# Design review: an antibody Fv against a bacterial RHS repeat protein

The target was a bacterial RHS repeat domain-containing protein, possibly a single domain of it. The site lay across several β-strands and their adjoining loops, where charged side chains alternated with small hydrophobic patches.

Target sequence: DGRRQRYRYNAADELIAREDADGRETTYAYDRDGRLASIRVPATEHAPALVERYRWLADGRLASAGGADCEVRYT

Starting Fv: VH: QVQLVQSGAEVKKPGASVKVSCKASGYTFTNNLIHWVRQAPGQGLEWMGYILPDSGKTSYHQNFKDRVTMTRDTSISTAYMELSRLRSDDTAVYYCARESGTGDNIAAWDIWGQGTTVTVSS VL: DIVMSQSPSSLSASVGDRVTITCKSSQSLLESIEKLNLLAWYQQKPGKSPKLLIYWASSRHSGVPDRFSGSGSGTDFTLTISSLQPEDFATYYCQQDAYLPTFGQGTKLEIK

Modelled complex:
């Protein structure tokens, strides 16, 4: 929907950072390969819940997160 | 086996407090929210609040926020719910439930404790 | 609070019947990123804790028989049992967690 999130990887292609604009607390689920599969940000008194699912390429790189294209930076 | 095991039944007088425990096993306790729900006799389910076991952060329903405290001890994978200034209409079965954060599905409360009956009588 | 209205409050049915239970929410339960409806259905038998049946309005939880299905979007949701079995005698609750969680009042399913 036009929003972008930033994801960073180390030289071994392991996800090392996920940046959320709100800094909200999250819960995490990982697939059988140990990669982040989805997150849930619980609802609060002031904001509704959010869910975001992740799809990975066969080579292990992140393809997308939710409906947003991903910009991948290696460090 | 993933499970939540709650402490035993309690009988209390009005004005007292009760503290119910919920011990998790079979998964990484800090990965998932724990919700607390109660059910008065013959009634439906009433959400009381949640705790994030990792940070200890809580969110309480307005009806309980003056009287409820949710805590946890990560060293023994146990969540706690304490309700103070008990009234007879606090008589209910109290449940803890895990919000799923494992596998491909983060969606709903897949594991529930067996329930703890709290009876408040004069 | 988001109000969850279930209908009917109770019903009687025979083994083999097709049963439908509806749930209406006072606000849309559609989550903004994944466009998932954050609506679940639970089954509760007397003296037991609730058991998850359906999540995200239509996804069946692991181990739940195929005869249970969920549908709907936004504010209107349905749980369907396609061929009622004796073990399906229970109370059913819808629940939203798009906001601070609330439950429907429950639907008691009795055997004729």
């Amino acid at each position: 929907d036009g929003r972008r999130q930033r994801y960073r990887y180390n030289a071994a292609d392991e996800l090392i950072a996920r940046e959320d604009a709100d800094g909200r607390e999250t819960t995490y689920a990982y697939d059988r390969d140990g990669r982040l599969a989805s997150i849930r940000v619980p609802a609060t008194e002031h904001a509704p819940a959010l869910v975001e699912r992740y799809r990975w390429l066969a080579d292990g790189r992140l393809a997308s997160a939710g409906g947003a294209d991903c910009e991948v930076r290696y460090t | 086996q993933v499970q939540l095991v709650q402490s035993g039944a309690e009988v209390k007088k009005p004005g007292a407090s009760v503290k119910v425990s919920c011990k998790a096993s079979g998964y990484t306790f800090t990965n998932n929210l724990i919700h607390w729900v109660r059910q008065a006799p013959g009634q439906g389910l009433e959400w009381m609040g949640y705790i994030l076991p990792d940070s200890g952060k809580t969110s309480y329903h307005q009806n309980f926020k003056d009287r409820v405290t949710m805590t946890r001890d990560t060293s023994i994978s146990t969540a706690y719910m304490e309700l103070s200034r008990l009234r007879s209409d606090d008589t209910a079965v109290y449940y803890c439930a895990r919000e799923s954060g494992t596998g491909d599905n983060i969606a709903a409360w897949d594991i529930w404790g067996q329930g703890t009956t709290v009876t408040v009588s004069s | 609070d988001i109000v969850m209205s279930q209908s009917p409050s109770s019903l009687s049915a025979s083994v083999g019947d097709r049963v439908t239970i509806t749930c209406k929410s006072s606000q849309s339960l559609l989550e903004s990123i994944e466009k998932l409806n954050l609506l679940a259905w639970y089954q509760q038998k007397p003296g037991k804790s609730p058991k998850l049946l359906i999540y995200w309005a239509s996804s069946r939880h692991s181990g739940v028989p195929d005869r249970f299905s969920g549908s709907g979007s936004g504010t209107d949701f349905t749980l369907t049992i396609s061929s009622l079995q004796p073990e399906d005698f229970a109370t059913y609750y819808c629940q939203q967690d798009a906001y601070l969680p609330t439950f429907g009042q429950g639907t008691k399913l009795e055997i004729k």

All structures and binding effects described here were predicted by computation, not measured. Binder residues carry HC (heavy chain) or LC (light chain), and residues without a prefix belong to the target. Numbering is sequential along each chain.

In the starting model, CDR-H2 lay against E25 and P42, while HC E99 and LC D97 formed salt bridges with R40. CDR-L1 followed the strand from L50 to R53, and CDR-L3 met the loop preceding it.

## Step 1: HC G103A

Predicted binding was essentially unchanged by HC G103A. The CDR-H3 glycine had only grazed A29 and Y30, whereas alanine rested against A37 and R53. LC L100 also reached A43, but HC I106 lost A29 and LC L38 lost V51, so gains and losses may have cancelled. The starting design remained the running best.

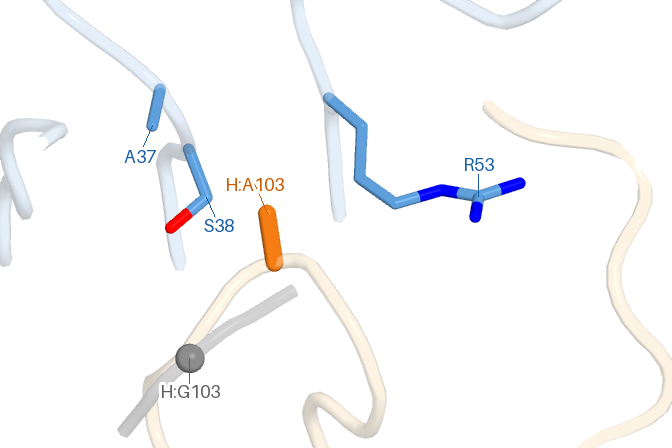
HC G103A near A37, S38 and R53, with the old side chain in gray, the new one in orange and target residues in blue. Each close-up shows one of several predicted models, with close polar atoms joined by dashes; the description keeps to bonds found in a majority of the models.

## Step 2: HC L52F and LC D97I

Together, HC L52F and LC D97I left expected affinity about the same. The larger CDR-H2 side chain kept E25 and added A17 and T27, while isoleucine in CDR-L3 gave up the salt bridge and backbone hydrogen bond to R40. Added packing may have offset lost polar contacts, although several other contacts shifted too. Neither mutation was kept.

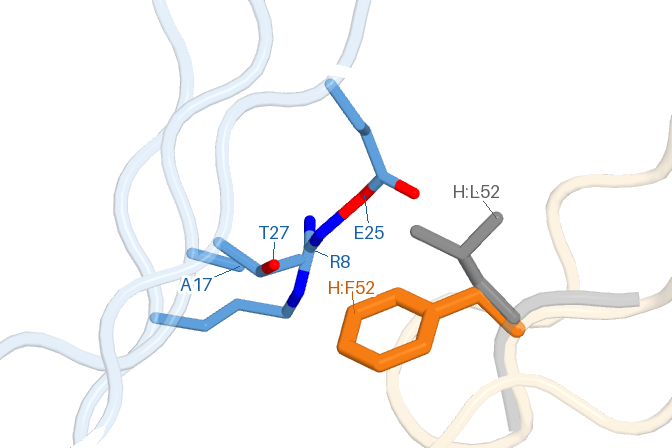
HC L52F beside target residues R8, A17, E25 and T27.

## Step 3: HC G101Y

HC G101Y was predicted to destabilize the complex severely and was discarded. The glycine had lain just within reach of Y28 and A29, and the tyrosine variant could not be placed reliably on the target. An aromatic ring was probably too large for the space between CDR-H3 and the strands.

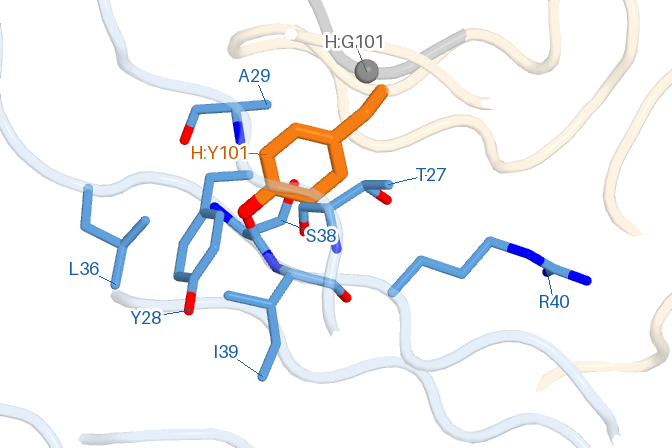
HC G101Y overlaid on the earlier pose, among T27, Y28, A29, S38 and R40.

## Step 4: LC L38W

With LC L38W, predicted binding was greatly reduced, so leucine stayed. It had touched V51 from CDR-L1, but the variant gave no dependable pose for comparison. Tryptophan is also hydrophobic, which suggested that size or shape was the difficulty.

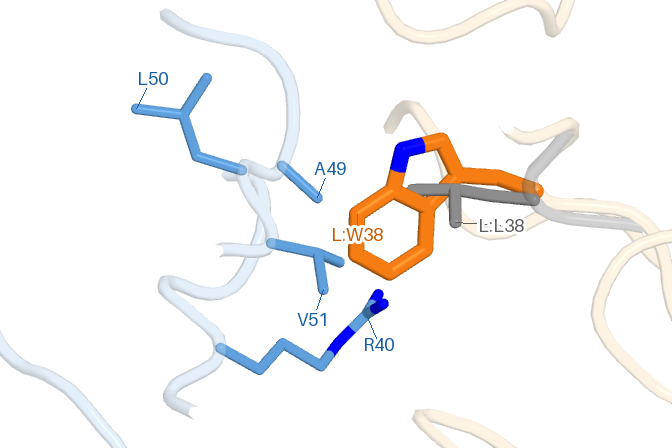
LC L38W superimposed on the earlier pose near R40, A49, L50 and V51.

## Step 5: LC W56E

LC W56E was expected to reduce affinity sharply and was not retained. The CDR-L2 tryptophan had lain against R53, and its replacement left the binding geometry uncertain. Glutamate could in principle pair with arginine, but that apparently did not substitute for a broad aromatic face.

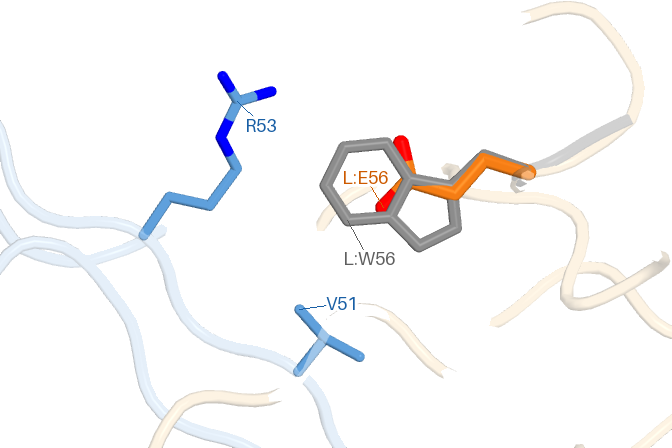
LC W56E on the earlier pose, with V51 and R53.

## Step 6: HC K57S

The mutation HC K57S was predicted to weaken binding substantially, and the starting design again stood. Lysine had extended from CDR-H2 to lie against E25, whereas the serine variant had no trustworthy placement. Both length and positive charge may have mattered beside this acidic residue.

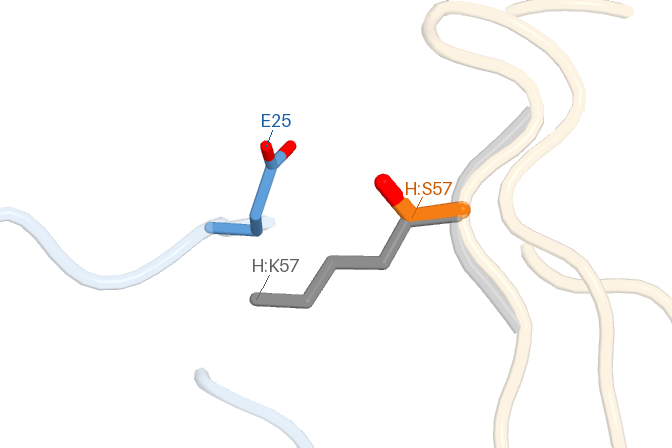
HC K57S laid onto the earlier pose beside E25.

## Step 7: HC D54I

HC D54I was predicted to strengthen binding and became the running best. Aspartate had made no consistent contact, while isoleucine settled against R8 and I16. A hydrophobic side chain plausibly suited I16 and the aliphatic stem of the arginine.

Nearby, HC L52 gained T27 and HC S55 gained R8. CDR-H3 acquired a backbone hydrogen bond from HC G101 to S38 but lost some packing with A29, I39 and R40, so the effect may not have been purely local.

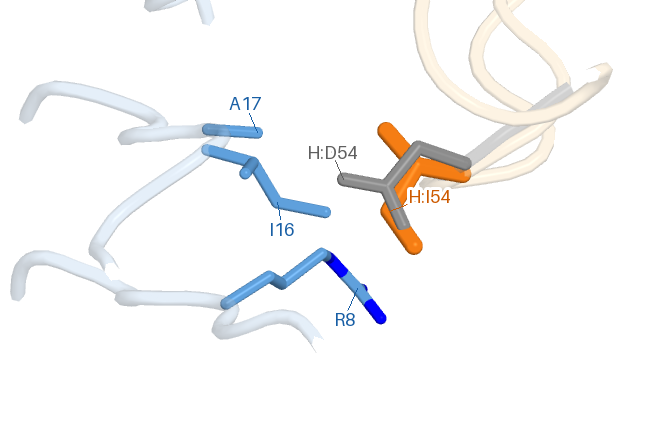
HC D54I with target residues R8, I16 and A17.

## Step 8: LC E31R

A large reduction in predicted binding followed LC E31R, which was dropped. Glutamate had contacted L50 and V51 and hydrogen-bonded to the V51 backbone. No reliable pose emerged with arginine, whose longer, hydrogen-donating side chain probably could not reproduce that arrangement.

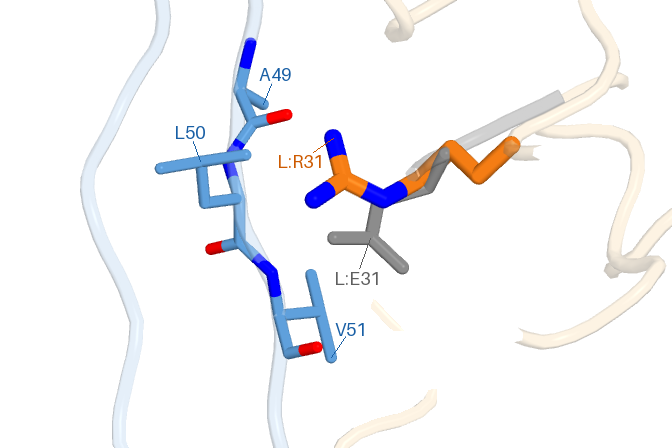
LC E31R overlaid on the earlier pose near A49, L50 and V51.

## Step 9: LC E34I

The modelled interface deteriorated with LC E34I, and glutamate was kept. In the running best it formed a salt bridge with R53 and hydrogen bonds to the backbones of R53, G66 and G67. Isoleucine preserved much of the packing and made a main-chain hydrogen bond with G67, but this apparently did not make up for losing the carboxylate.

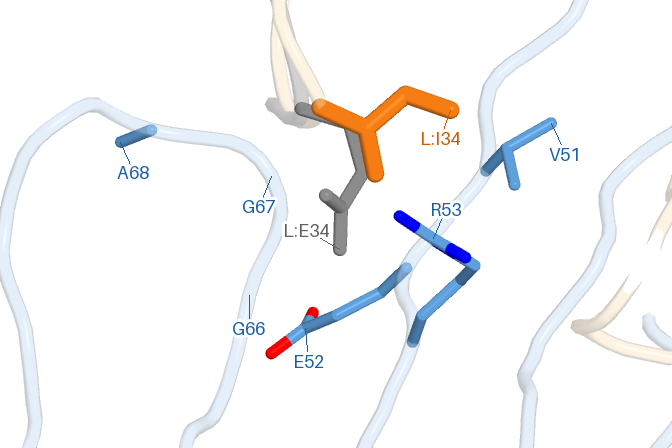
LC E34I among V51, E52, R53, G66, G67 and A68.

## Step 10: HC G101I

HC G101I was expected to enhance affinity and joined HC D54I in the running best. Isoleucine retained the backbone hydrogen bond to S38 and added packing against A29 and R40. Elsewhere, HC N31 reached T27 and the HC G103 backbone bonded to R53. Set beside the tyrosine of step 3, tried in an earlier background, this suggested room for a branched aliphatic group but not a large ring.

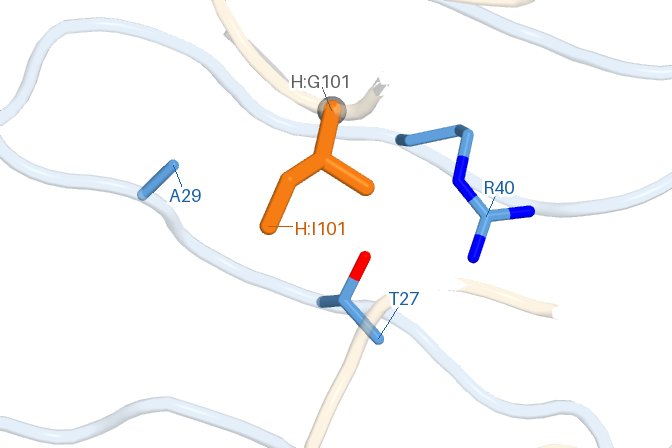
HC G101I beside T27, A29 and R40.

## Step 11: HC T102V

Predicted binding fell steeply with HC T102V, which was not carried forward. Threonine had only brushed S38, and the valine variant could not be positioned with confidence, so the contacts did not explain the result. Because the two side chains are similar in shape, the hydroxyl may have mattered for solvation or loop conformation.

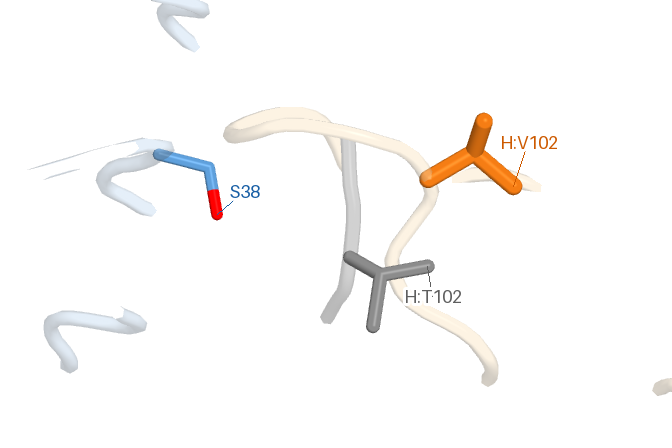
HC T102V superimposed on the earlier pose next to S38.

## Step 12: HC T102S and HC G103P

The pair HC T102S and HC G103P was predicted to stabilize the complex, and both entered the running best. Serine kept a hydroxyl and the same marginal contact with S38. Proline preserved the backbone hydrogen bond to R53 and fitted against A37, S38 and R53. In addition, HC T30 met I16 and LC D97 gained a salt bridge with R40. Better packing or a stiffer loop could have contributed, but this step did not separate the two mutations.

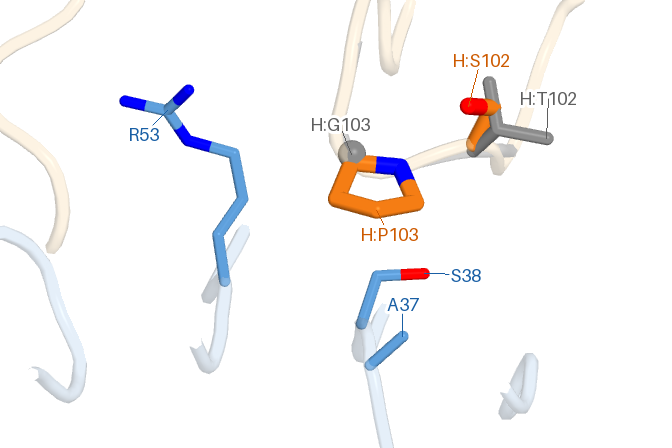
HC T102S and HC G103P with A37, S38 and R53.

## Step 13: LC L36N

LC L36N made the modelled interface deteriorate markedly and was rejected. Leucine had lightly touched V51 and R53, and asparagine only skimmed R53. Across the interface, HC T30, HC S55 and HC K57 lost contacts with I16, R8 and G23, respectively. The small local change explained little, though leucine may have supported CDR-L1 and thereby the seating of the whole Fv.

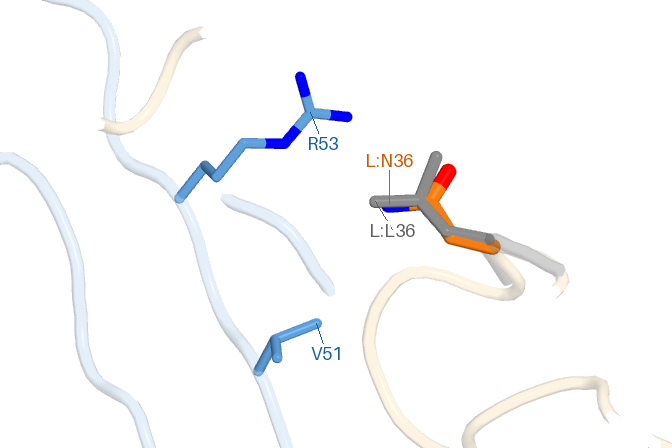
LC L36N near V51 and R53.

## Step 14: HC I54Y and LC A98V

Combining HC I54Y with LC A98V was predicted to weaken binding greatly, so neither was kept. Tyrosine still contacted R8 and I16 and added a hydrogen bond to the Y9 backbone, while valine preserved the main-chain bond with A49. HC K57 gained a salt bridge with E19, but CDR-H1 lost contacts with I16, T27 and Y28. Extra bulk at either position may have shifted the Fv at that loop's expense.

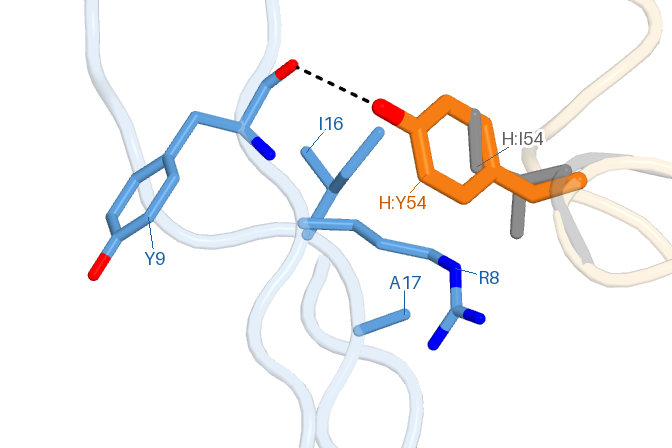
HC I54Y beside R8, Y9, I16 and A17.

## Step 15: HC P103A

HC P103A left predicted binding about level, and the running best kept proline. Alanine lost the S38 contact but retained packing with A37 and R53 and the backbone hydrogen bond to R53. The proline ring therefore seemed dispensable, which argued against crediting step 12 to its rigidity alone.

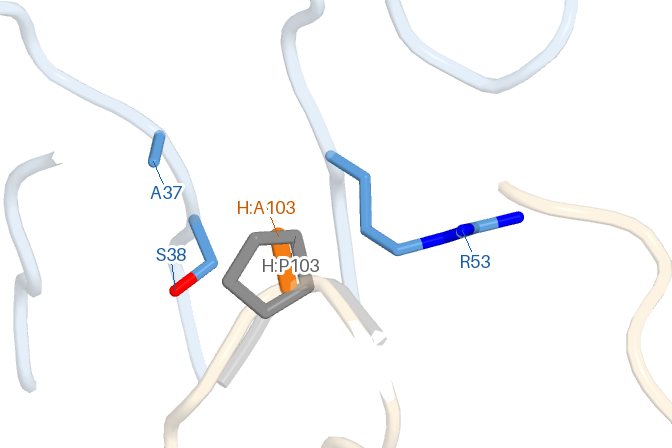
HC P103A with target residues A37, S38 and R53.

## Step 16: LC E31M and LC I33Y

LC E31M and LC I33Y together were expected to reduce affinity and were set aside. Methionine lacked glutamate's hydrogen bond to the V51 backbone and made only glancing contact. Tyrosine kept isoleucine's contact with L50 but not with E52. LC E34 also lost its bond to G66, and HC I101 its packing with R40. The result agreed with step 8 in favoring LC E31, although the tyrosine may have shared responsibility.

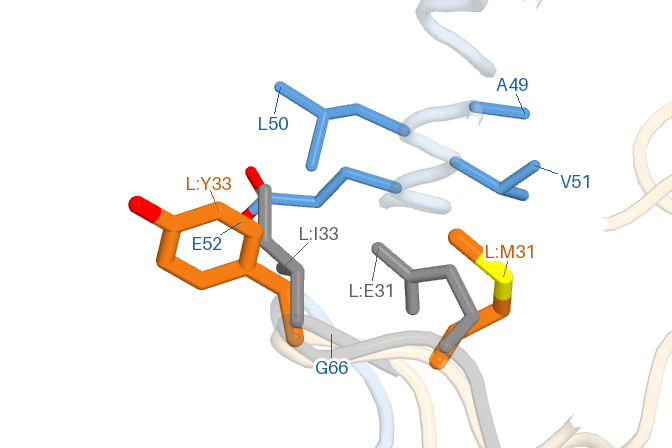
LC E31M and LC I33Y among A49, L50, V51, E52 and G66.

## Step 17: HC I54E and LC E34I

With HC I54E and LC E34I, predicted binding was much reduced, and the running best stood. The new glutamate stayed against R8 and I16 and formed a salt bridge with R8, yet CDR-H1 lost the same contacts as in step 14. LC E34I again removed the carboxylate's interactions around R53. The drop exceeded that of step 9, hinting that charge beside I16 was also costly, but the backgrounds differed.

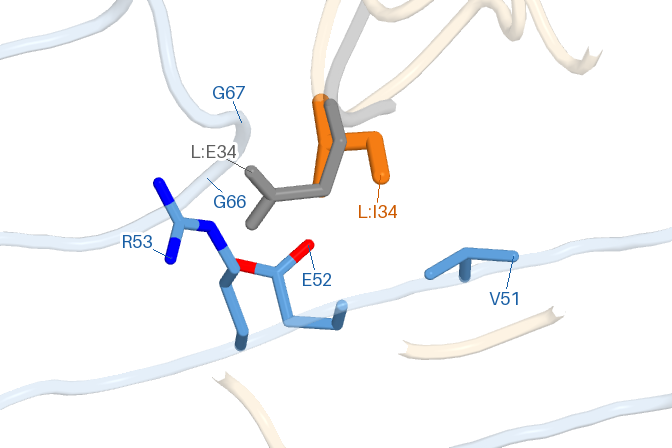
LC E34I beside V51, E52, R53, G66 and G67.

## Step 18: HC Y50V and HC I106T

HC Y50V with HC I106T was predicted to destabilize the complex strongly, and neither was adopted. Tyrosine had covered P42 and hydrogen-bonded to the A43 backbone, while isoleucine had sat among R40, V51 and R53. The variant yielded no credible pose. Both mutations removed nonpolar surface, and either could have driven the loss.

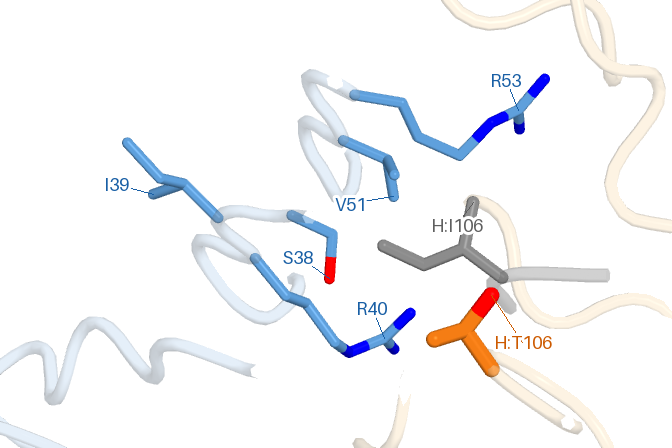
HC I106T on the earlier pose near S38, I39, R40, V51 and R53.

## The best design

The design from step 12 ranked highest, carrying HC D54I, HC G101I, HC T102S and HC G103P with an unchanged light chain. Its predicted binding was greatly improved over the start, and its interface was modelled with confidence.

Final Fv: VH: QVQLVQSGAEVKKPGASVKVSCKASGYTFTNNLIHWVRQAPGQGLEWMGYILPISGKTSYHQNFKDRVTMTRDTSISTAYMELSRLRSDDTAVYYCARESISPDNIAAWDIWGQGTTVTVSS VL: DIVMSQSPSSLSASVGDRVTITCKSSQSLLESIEKLNLLAWYQQKPGKSPKLLIYWASSRHSGVPDRFSGSGSGTDFTLTISSLQPEDFATYYCQQDAYLPTFGQGTKLEIK

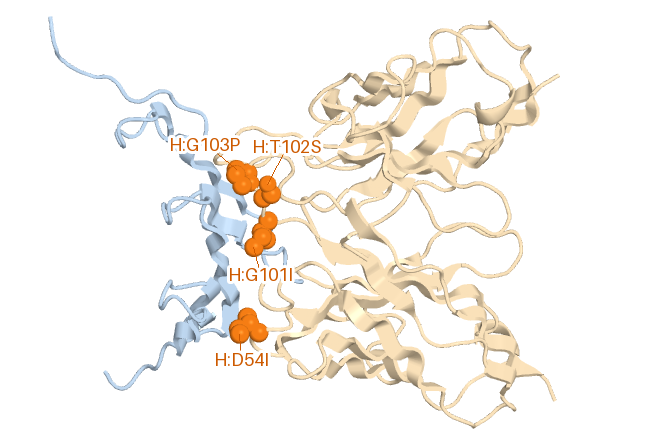
The whole final complex, with the target in pale blue, the binder in pale orange and side chains that differ from the start as orange spheres.

## What this target wants from a binder

The predictions favored branched hydrophobic side chains at two heavy-chain positions: HC I54 against R8 and I16, and HC I101 against A29 and R40. Next to the latter, they favored a small hydroxyl-bearing residue at HC 102, followed by proline or alanine.

In the light chain, they favored glutamates at LC 31 and LC 34 to bond with the target backbone, an aromatic face at LC 56 against R53, and leucines at LC 36 and LC 38. The best model also kept HC K57 beside E25, and HC E99 and LC D97 paired with R40, though LC D97 was replaced in one double mutant without net cost. HC Y50 and HC I106 appeared worth preserving, having been changed only together.

The predictions argued against large rings at HC 101 or LC 38, valine at HC 102, shortening HC K57, and removing either of those CDR-L1 carboxylates. A new hydrogen bond or salt bridge did not ensure better predicted binding when established contacts were lost elsewhere.